# Substitutions in a minibinder against a rhodanese-like protein

The target is a rhodanese-like domain-containing protein from Cellulomonadaceae.

Target sequence: MAVTTGTTWDIVLSNAPVSTTPRAAVSPRAAYQAALYGRAVLVDLRTARRRDRDGDLPPEVATVVVDRLELGVWLRESLASRVFLVDDDGARAGRLARGGDPRVTSVEGGFTGWLAAGLPAA

Starting minibinder: DREALQREFERSEVRYNPKLGLVEFEVELPGGTVVFFVEPEGLTPVFEPPASEATEREVVAAFLEFLRRRAQ

Backbone model:
């Protein structure tokens, strides 16, 4: 293990802690890293029209396209331990994430936030 | 137990992604794994599997205390 612990701790300590709720939306950067390492599945709720217009989530992360009307059925059948919902701007995904399934969190700002964070897109 | 959580945090590995400006702190707990993502915008905890709201708040509070102790 070749982690530069002192430099990493300086970065952590220099970023003043910001109070967040544990069940708030996940940031796009955190969502990307979590999905990249297999800790979560990204569920893209956007319509085909919006994906054609705006782009797709990158192929290196586990993603599933799910019609938002089918989300409840998909969740009941899914074995995923953690699910991050991606919509256009985070508003609907946020409401759906509060629907009672504890596995489900929304990506802050949706795909708009994803692009604004400079994350890969297809 | 607050001190049990501190010991778990001390054993955990910290990773830094300079491209994303993202620090990742992964902790194994009896009920699963929590990863703390530290960014300029704030702290994002991700529990896998999810825990109760009360448990998640307790673990987050303990992690903030852990960071505070390290700053000393």
């Amino acid at each position: 293990m070749a982690v530069t612990t002192g430099t990493t701790w300086d970065i952590v300590l220099s970023n003043a802690p910001v109070s967040t709720t544990p069940r708030a939306a996940v940031s796009p950067r955190a969502a990307y890293q979590a999905a990249l390492y297999g800790r979560a599945v990204l569920v893209d709720l956007r319509t085909a029209r919006r994906r054609d217009r705006d782009g797709d989530l990158p192929p290196e992360v586990a993603t599933v396209v799910v019609d938002r009307l089918e989300l409840g059925v998909w969740l009941r059948e899914s074995l995923a331990s953690r699910v991050f919902l991606v919509d256009d701007d985070g508003a609907r995904a946020g409401r759906l994430a509060r629907g009672g399934d504890p596995r489900v969190t929304s990506v802050e700002g949706g795909f708009t936030g994803w692009l604004a964070a400079g994350l890969p897109a297809a | 137990d607050r001190e049990a959580l501190q010991r778990e945090f001390e054993r955990s590995e910290v990773r830094y992604n300079p491209k994303l400006g993202l620090v990742e702190f992964e902790v194994e707990l009896p009920g699963g794994t929590v990863v703390f993502f530290v960014e300029p915008e704030g702290l994002t905890p991700v529990f896998e599997p999810p825990a109760s709201e009360a448990t998640e708040r307790e673990v987050v509070a303990a992690f903030l205390e852990f960071l505070r102790r390290r700053a000393q």

All structures and effects on binding here are a prediction model's presumably reasonable estimates, not measurements.

## E41L

Predicted binding is reduced by E41L. In the starting design, our first incumbent, loop residue E41 forms a salt bridge with target R29. Leucine cannot pair with that charge, but the mutant has no reliable placement on the target, so the cause is uncertain.

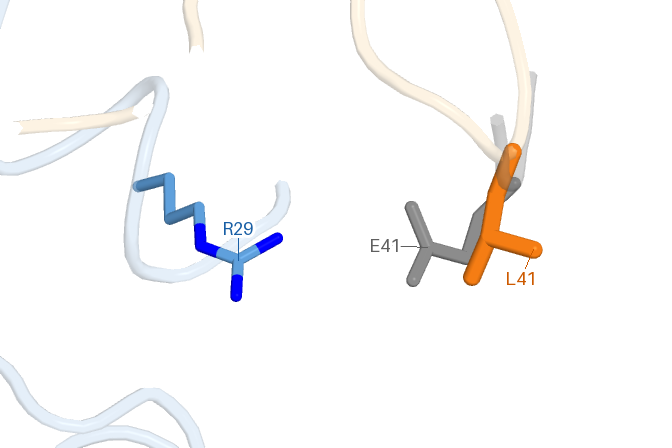
E41L beside target R29, with the old side chain gray, the new one orange and the target blue. Here and below, any dashes link polar atoms that lie close in one sampled model; only those that persist from model to model count as bonds in the text.

## E26Y and E39Q

The mutant carrying E26Y and E39Q ranks lower. E26, on strand 2, pairs with target R39, while E39, on strand 3, pairs with target R29 and hydrogen-bonds to target S27. The new contacts are unresolved, but removing negative charge opposite both arginines is a plausible cost.

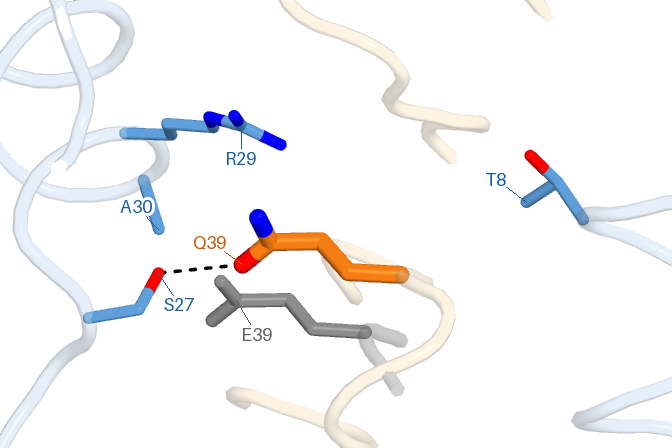
E39Q with target T8, S27, R29 and A30.

## G42M

G42M is predicted to impair binding. This strand 4 glycine has no persistent partner on the target, and the methionine cannot be placed with confidence, so contacts do not explain the loss.

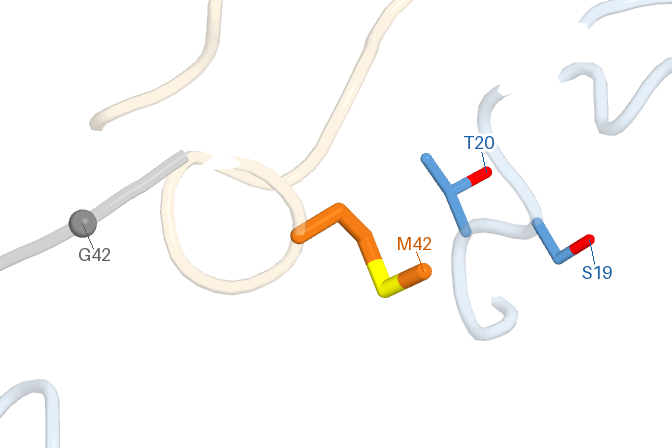
G42M near target S19 and T20, with the old binder overlaid on the new pose.

## P50Q

With P50Q, the design ranks worse. The loop proline rests against target R82, P102 and R103. Flexible, polar glutamine may be a poor replacement for its compact ring, though the mutant's arrangement is uncertain.

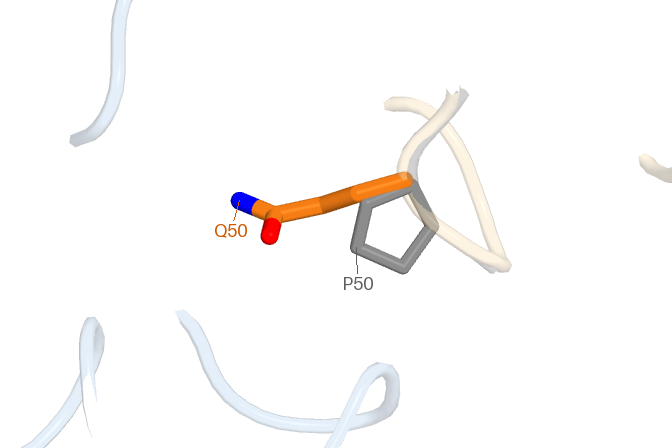
P50Q, with the old binder overlaid on the new pose and no target residue close enough to draw.

## T44Q and F66I

Together, T44Q and F66I are predicted to destabilize the complex. T44, on strand 4, fits against target V26 and A30, and F66, on helix 2, meets target W9. Glutamine may be too long, or the aromatic ring may be missed; no dependable structure separates these possibilities.

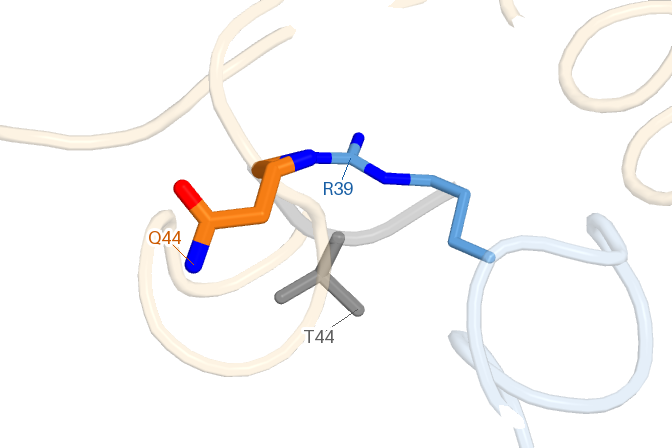
T44Q near target R39, with the old binder overlaid on the new pose.

## A71D

A71D leaves predicted binding essentially unchanged. Both alanine and aspartate only graze target L13 from the end of helix 2, suggesting a peripheral site that tolerates charge. Binder E24 gains a hydrogen bond to target Q33 and binder F25 meets target V12, but the substitution is not kept.

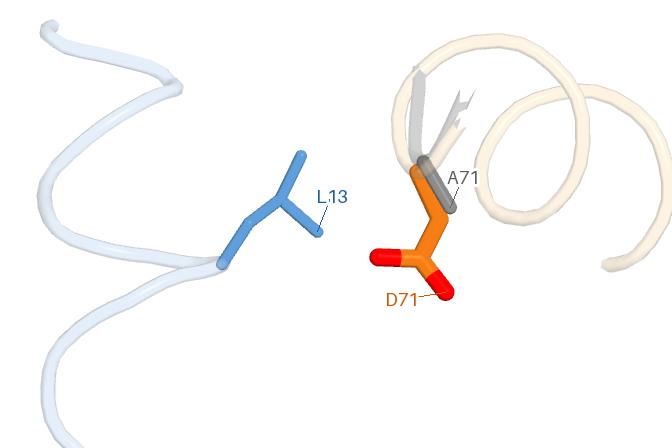
A71D beside target L13, with the old binder overlaid on the new pose.

## E56D and R57V

The pair E56D and R57V ranks lower than the incumbent. Neither original helix 2 residue engages the target consistently, and the mutant's placement is unclear. Contacts offer no explanation, although both replacements generally favor helices less.

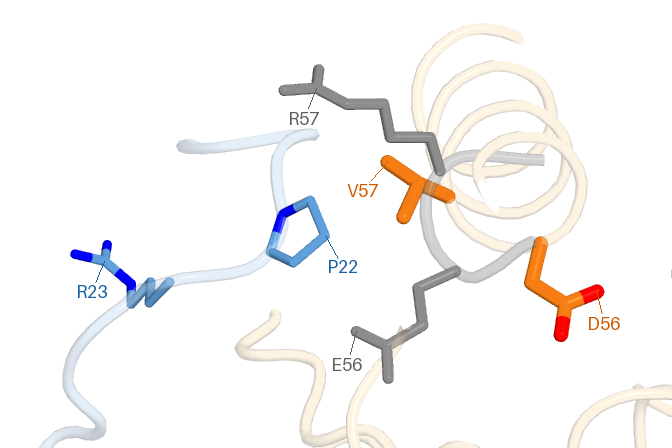
R57V and E56D with target P22 and R23.

## E13V and Y16R

Combining E13V with Y16R gives about the same rank, and the incumbent stays. On strand 1, E13 brushes target V3 and Y16 lies against target I11. Neither side chain appears decisive, but the mutant's uncertain geometry makes this weak evidence of tolerance.

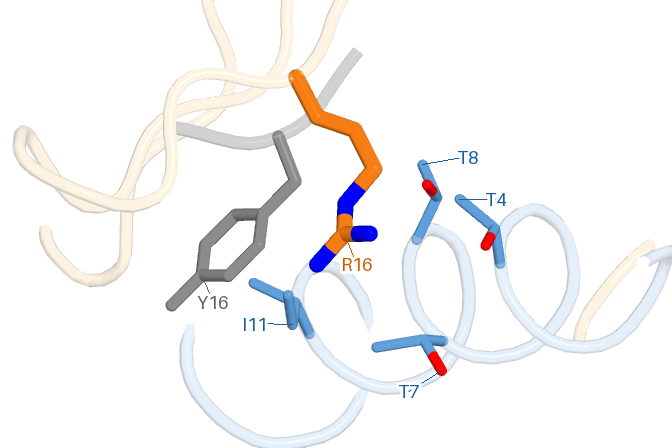
Y16R with target T4, T7, T8 and I11.

## E39Q and L67V

Predicted binding is reduced when E39Q accompanies L67V. Glutamine removes the charge facing target R29, while valine shortens a helix 2 side chain that reaches target W9. The new contacts are undetermined, and although E39Q recurs in a lower-ranking mutant, it is never tested alone.

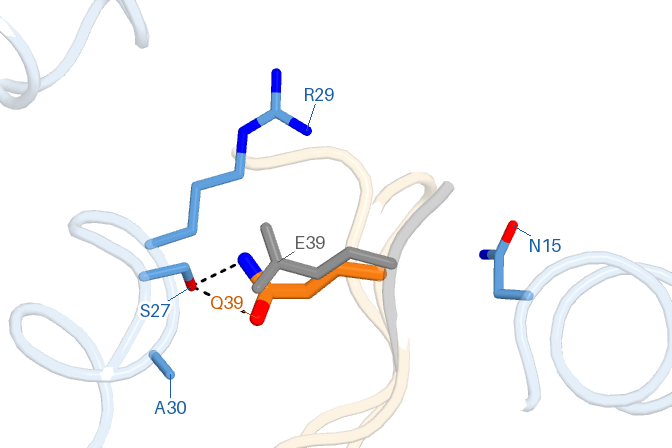
E39Q with target N15, S27, R29 and A30.

## V23M and F47D

V23M with F47D ranks worse. V23, on strand 2, contacts target V12, whereas F47, on strand 4, only skims target R82. Methionine might crowd its neighbors and aspartate generally suits strands poorly, but no reliable model of the complex supports either inference.

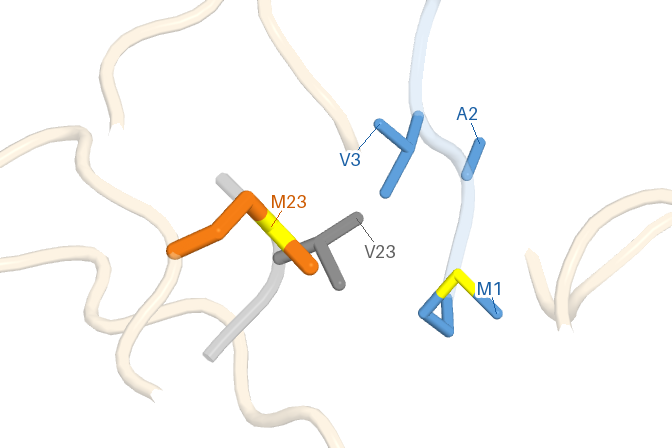
V23M near target M1, A2 and V3, with the old binder overlaid on the new pose.

## L67K

On its own, L67K is predicted to impair binding. Leucine gives target W9 a nonpolar partner on helix 2. Where lysine settles is unclear, but a preference for leucine's shape and hydrophobicity would fit both this result and the mutant containing L67V.

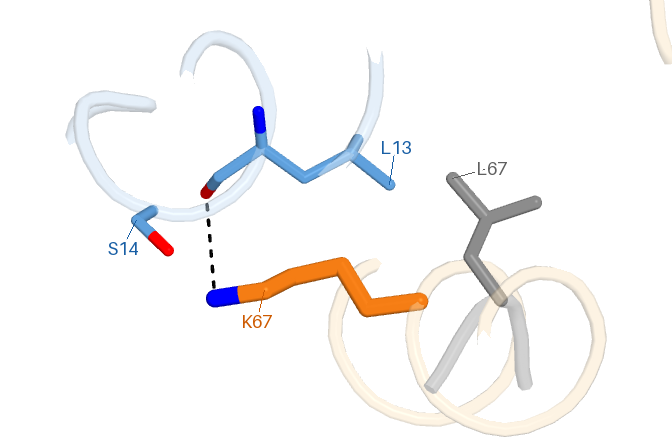
L67K near target L13 and S14, with the old binder overlaid on the new pose.

## F25A and E41G

The mutant with F25A and E41G ranks higher and becomes the incumbent. On strand 2, alanine still touches target W9 as phenylalanine did. Glycine gives up the loop's salt bridge to target R29 and has no steady partner. Elsewhere, binder E24 gains a hydrogen bond to target Q33, while binder V46 and P50 lose contact with target F84 and R82, respectively.

The E41 salt bridge is thus dispensable here, so its loss may not fully explain E41L. Glycine may free the loop, or alanine may ease the fit around the tryptophan; their effects cannot be separated.

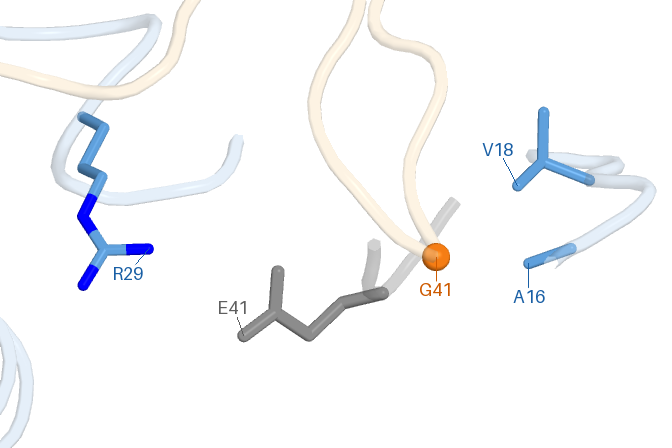
E41G with target A16, V18 and R29.

## G42S

Predicted binding is improved by G42S, which is carried forward. Where glycine had no lasting contact, serine lightly touches target V18, S19 and T21. Binder Y16, V23 and P40 also pick up contacts with target I11, T8 and N15, respectively, while binder P50 leaves target R103. The benefit may come from reseating the binder along the target loop more than from serine's own faint contacts.

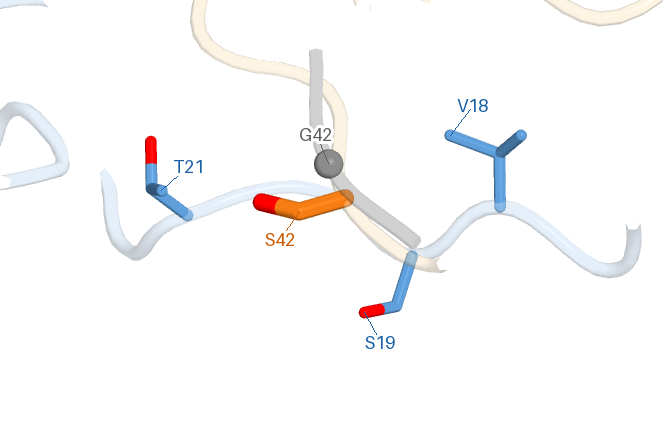
G42S with target V18, S19 and T21.

## V23M and S42H

Adding V23M and S42H is predicted to destabilize the complex. Methionine keeps valine's partners, target T8, W9 and V12, while histidine lies against target S27 instead of serine's neighbors. Binder G41 and L43 lose their backbone hydrogen bonds to target S19. That lost pairing is a likely cost, though neither substitution can be blamed alone.

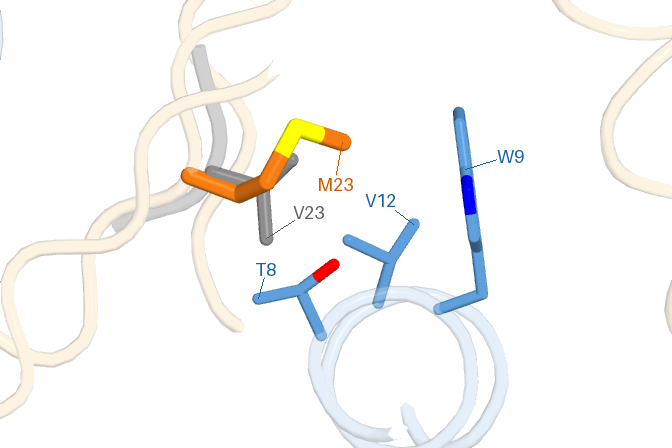
V23M with target T8, W9 and V12.

## E39Y and L64F

The combination of E39Y and L64F ranks far lower. E39 hydrogen-bonds to target S27 and forms a salt bridge with target R29; L64, on helix 2, just reaches target V18 and T20. The mutant has no trustworthy bound arrangement. Lost charge would fit the E39Q results, but either new ring could also cause crowding.

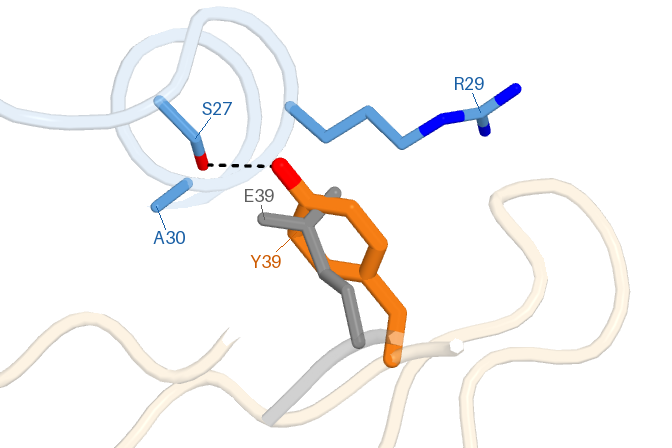
E39Y with target S27, R29 and A30.

## L22A

Predicted binding is greatly reduced by L22A. This strand 2 leucine lies against Q33 on a target helix. The mutant's contacts cannot be assigned, but the single substitution suggests that leucine's bulk is needed to cover the helix or support the binder's own sheet.

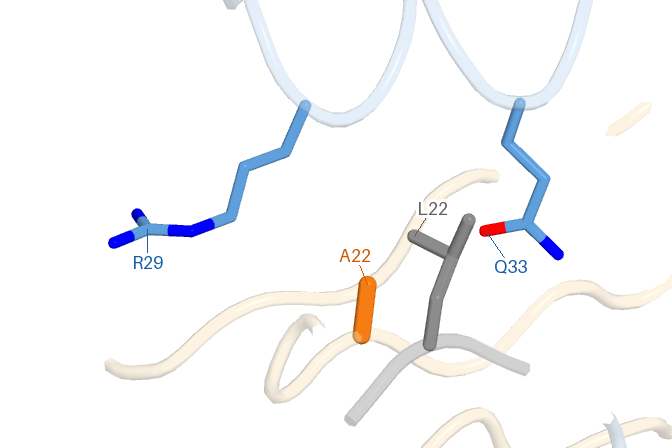
L22A with target R29 and Q33.

## L43F and E56P

L43F paired with E56P ranks worse. On strand 4, L43 contacts target V18 and pairs its backbone with target S19 and T21. Phenylalanine instead lies against target T21 and P22, and its backbone bonds move to target T21 and R23. Proline removes the salt bridge from E56 to target R23 and may distort helix 2.

The binder shifts, gaining some contacts but losing others, including the salt bridge from E26 to target R39. The altered backbone register and the lost charge pairs may both contribute.

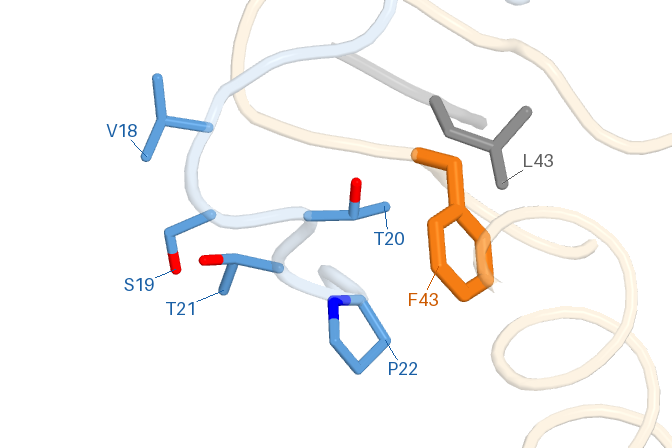
L43F with target V18, S19, T20, T21 and P22.

## S42L and V46I

S42L with V46I is predicted to improve binding greatly, and both strand 4 substitutions are kept. Leucine replaces serine's glancing contacts with packing against target T20 and T21. Isoleucine settles against target V26 and F84, where valine only brushed target V26 and R82. Binder P40 loses contact with target N15.

Fuller nonpolar packing plausibly explains the gain, with neither substitution isolated. Bulk alone is no rule at position 42, since methionine ranked worse in the starting design; shape or the surrounding substitutions probably matter.

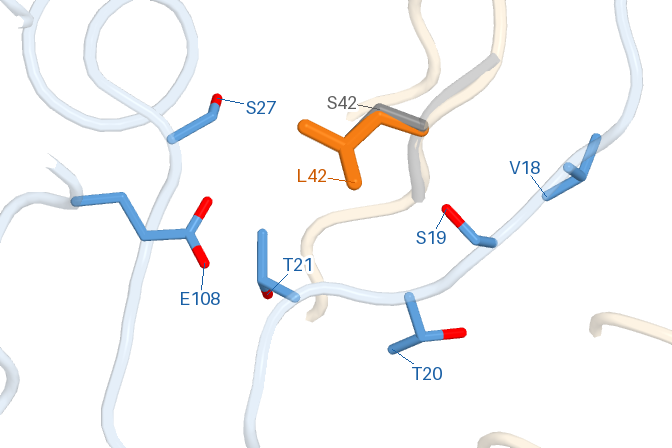
S42L with target V18, S19, T20, T21, S27 and E108.

## The final incumbent

The last mutant is the best overall and ranks far above the start, with a confidently predicted interface. Relative to the start, it carries F25A, E41G, G42L and V46I.

Final sequence: DREALQREFERSEVRYNPKLGLVEAEVELPGGTVVFFVEPGLLTPIFEPPASEATEREVVAAFLEFLRRRAQ

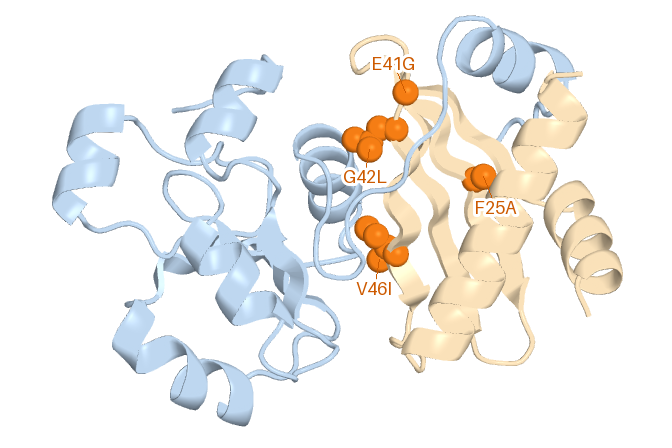
The final complex, with the target pale blue, the binder pale orange and side chains that differ from the start as orange spheres.

## What this target wants from a binder

The predictions favor a binder whose backbone at G41 and L43 pairs with the target loop around S19 and T21, supported by branched nonpolar side chains at 42 and 46. They favor leucine at 22 against target Q33 and at 67 against target W9, while alanine suffices at 25. Acidic residues at binder positions 26, 39 and 56 complement target R39, R29 and R23, although each is altered only alongside another substitution. Binder F37 also covers target A30, Q33 and A34 in the model, but is untested.

The predictions disfavor trimming L22 to alanine, putting lysine at 67 and replacing P50 with glutamine. Less directly, they argue against neutralizing E39 and against substitutions that break or shift the backbone pairing along strand 4.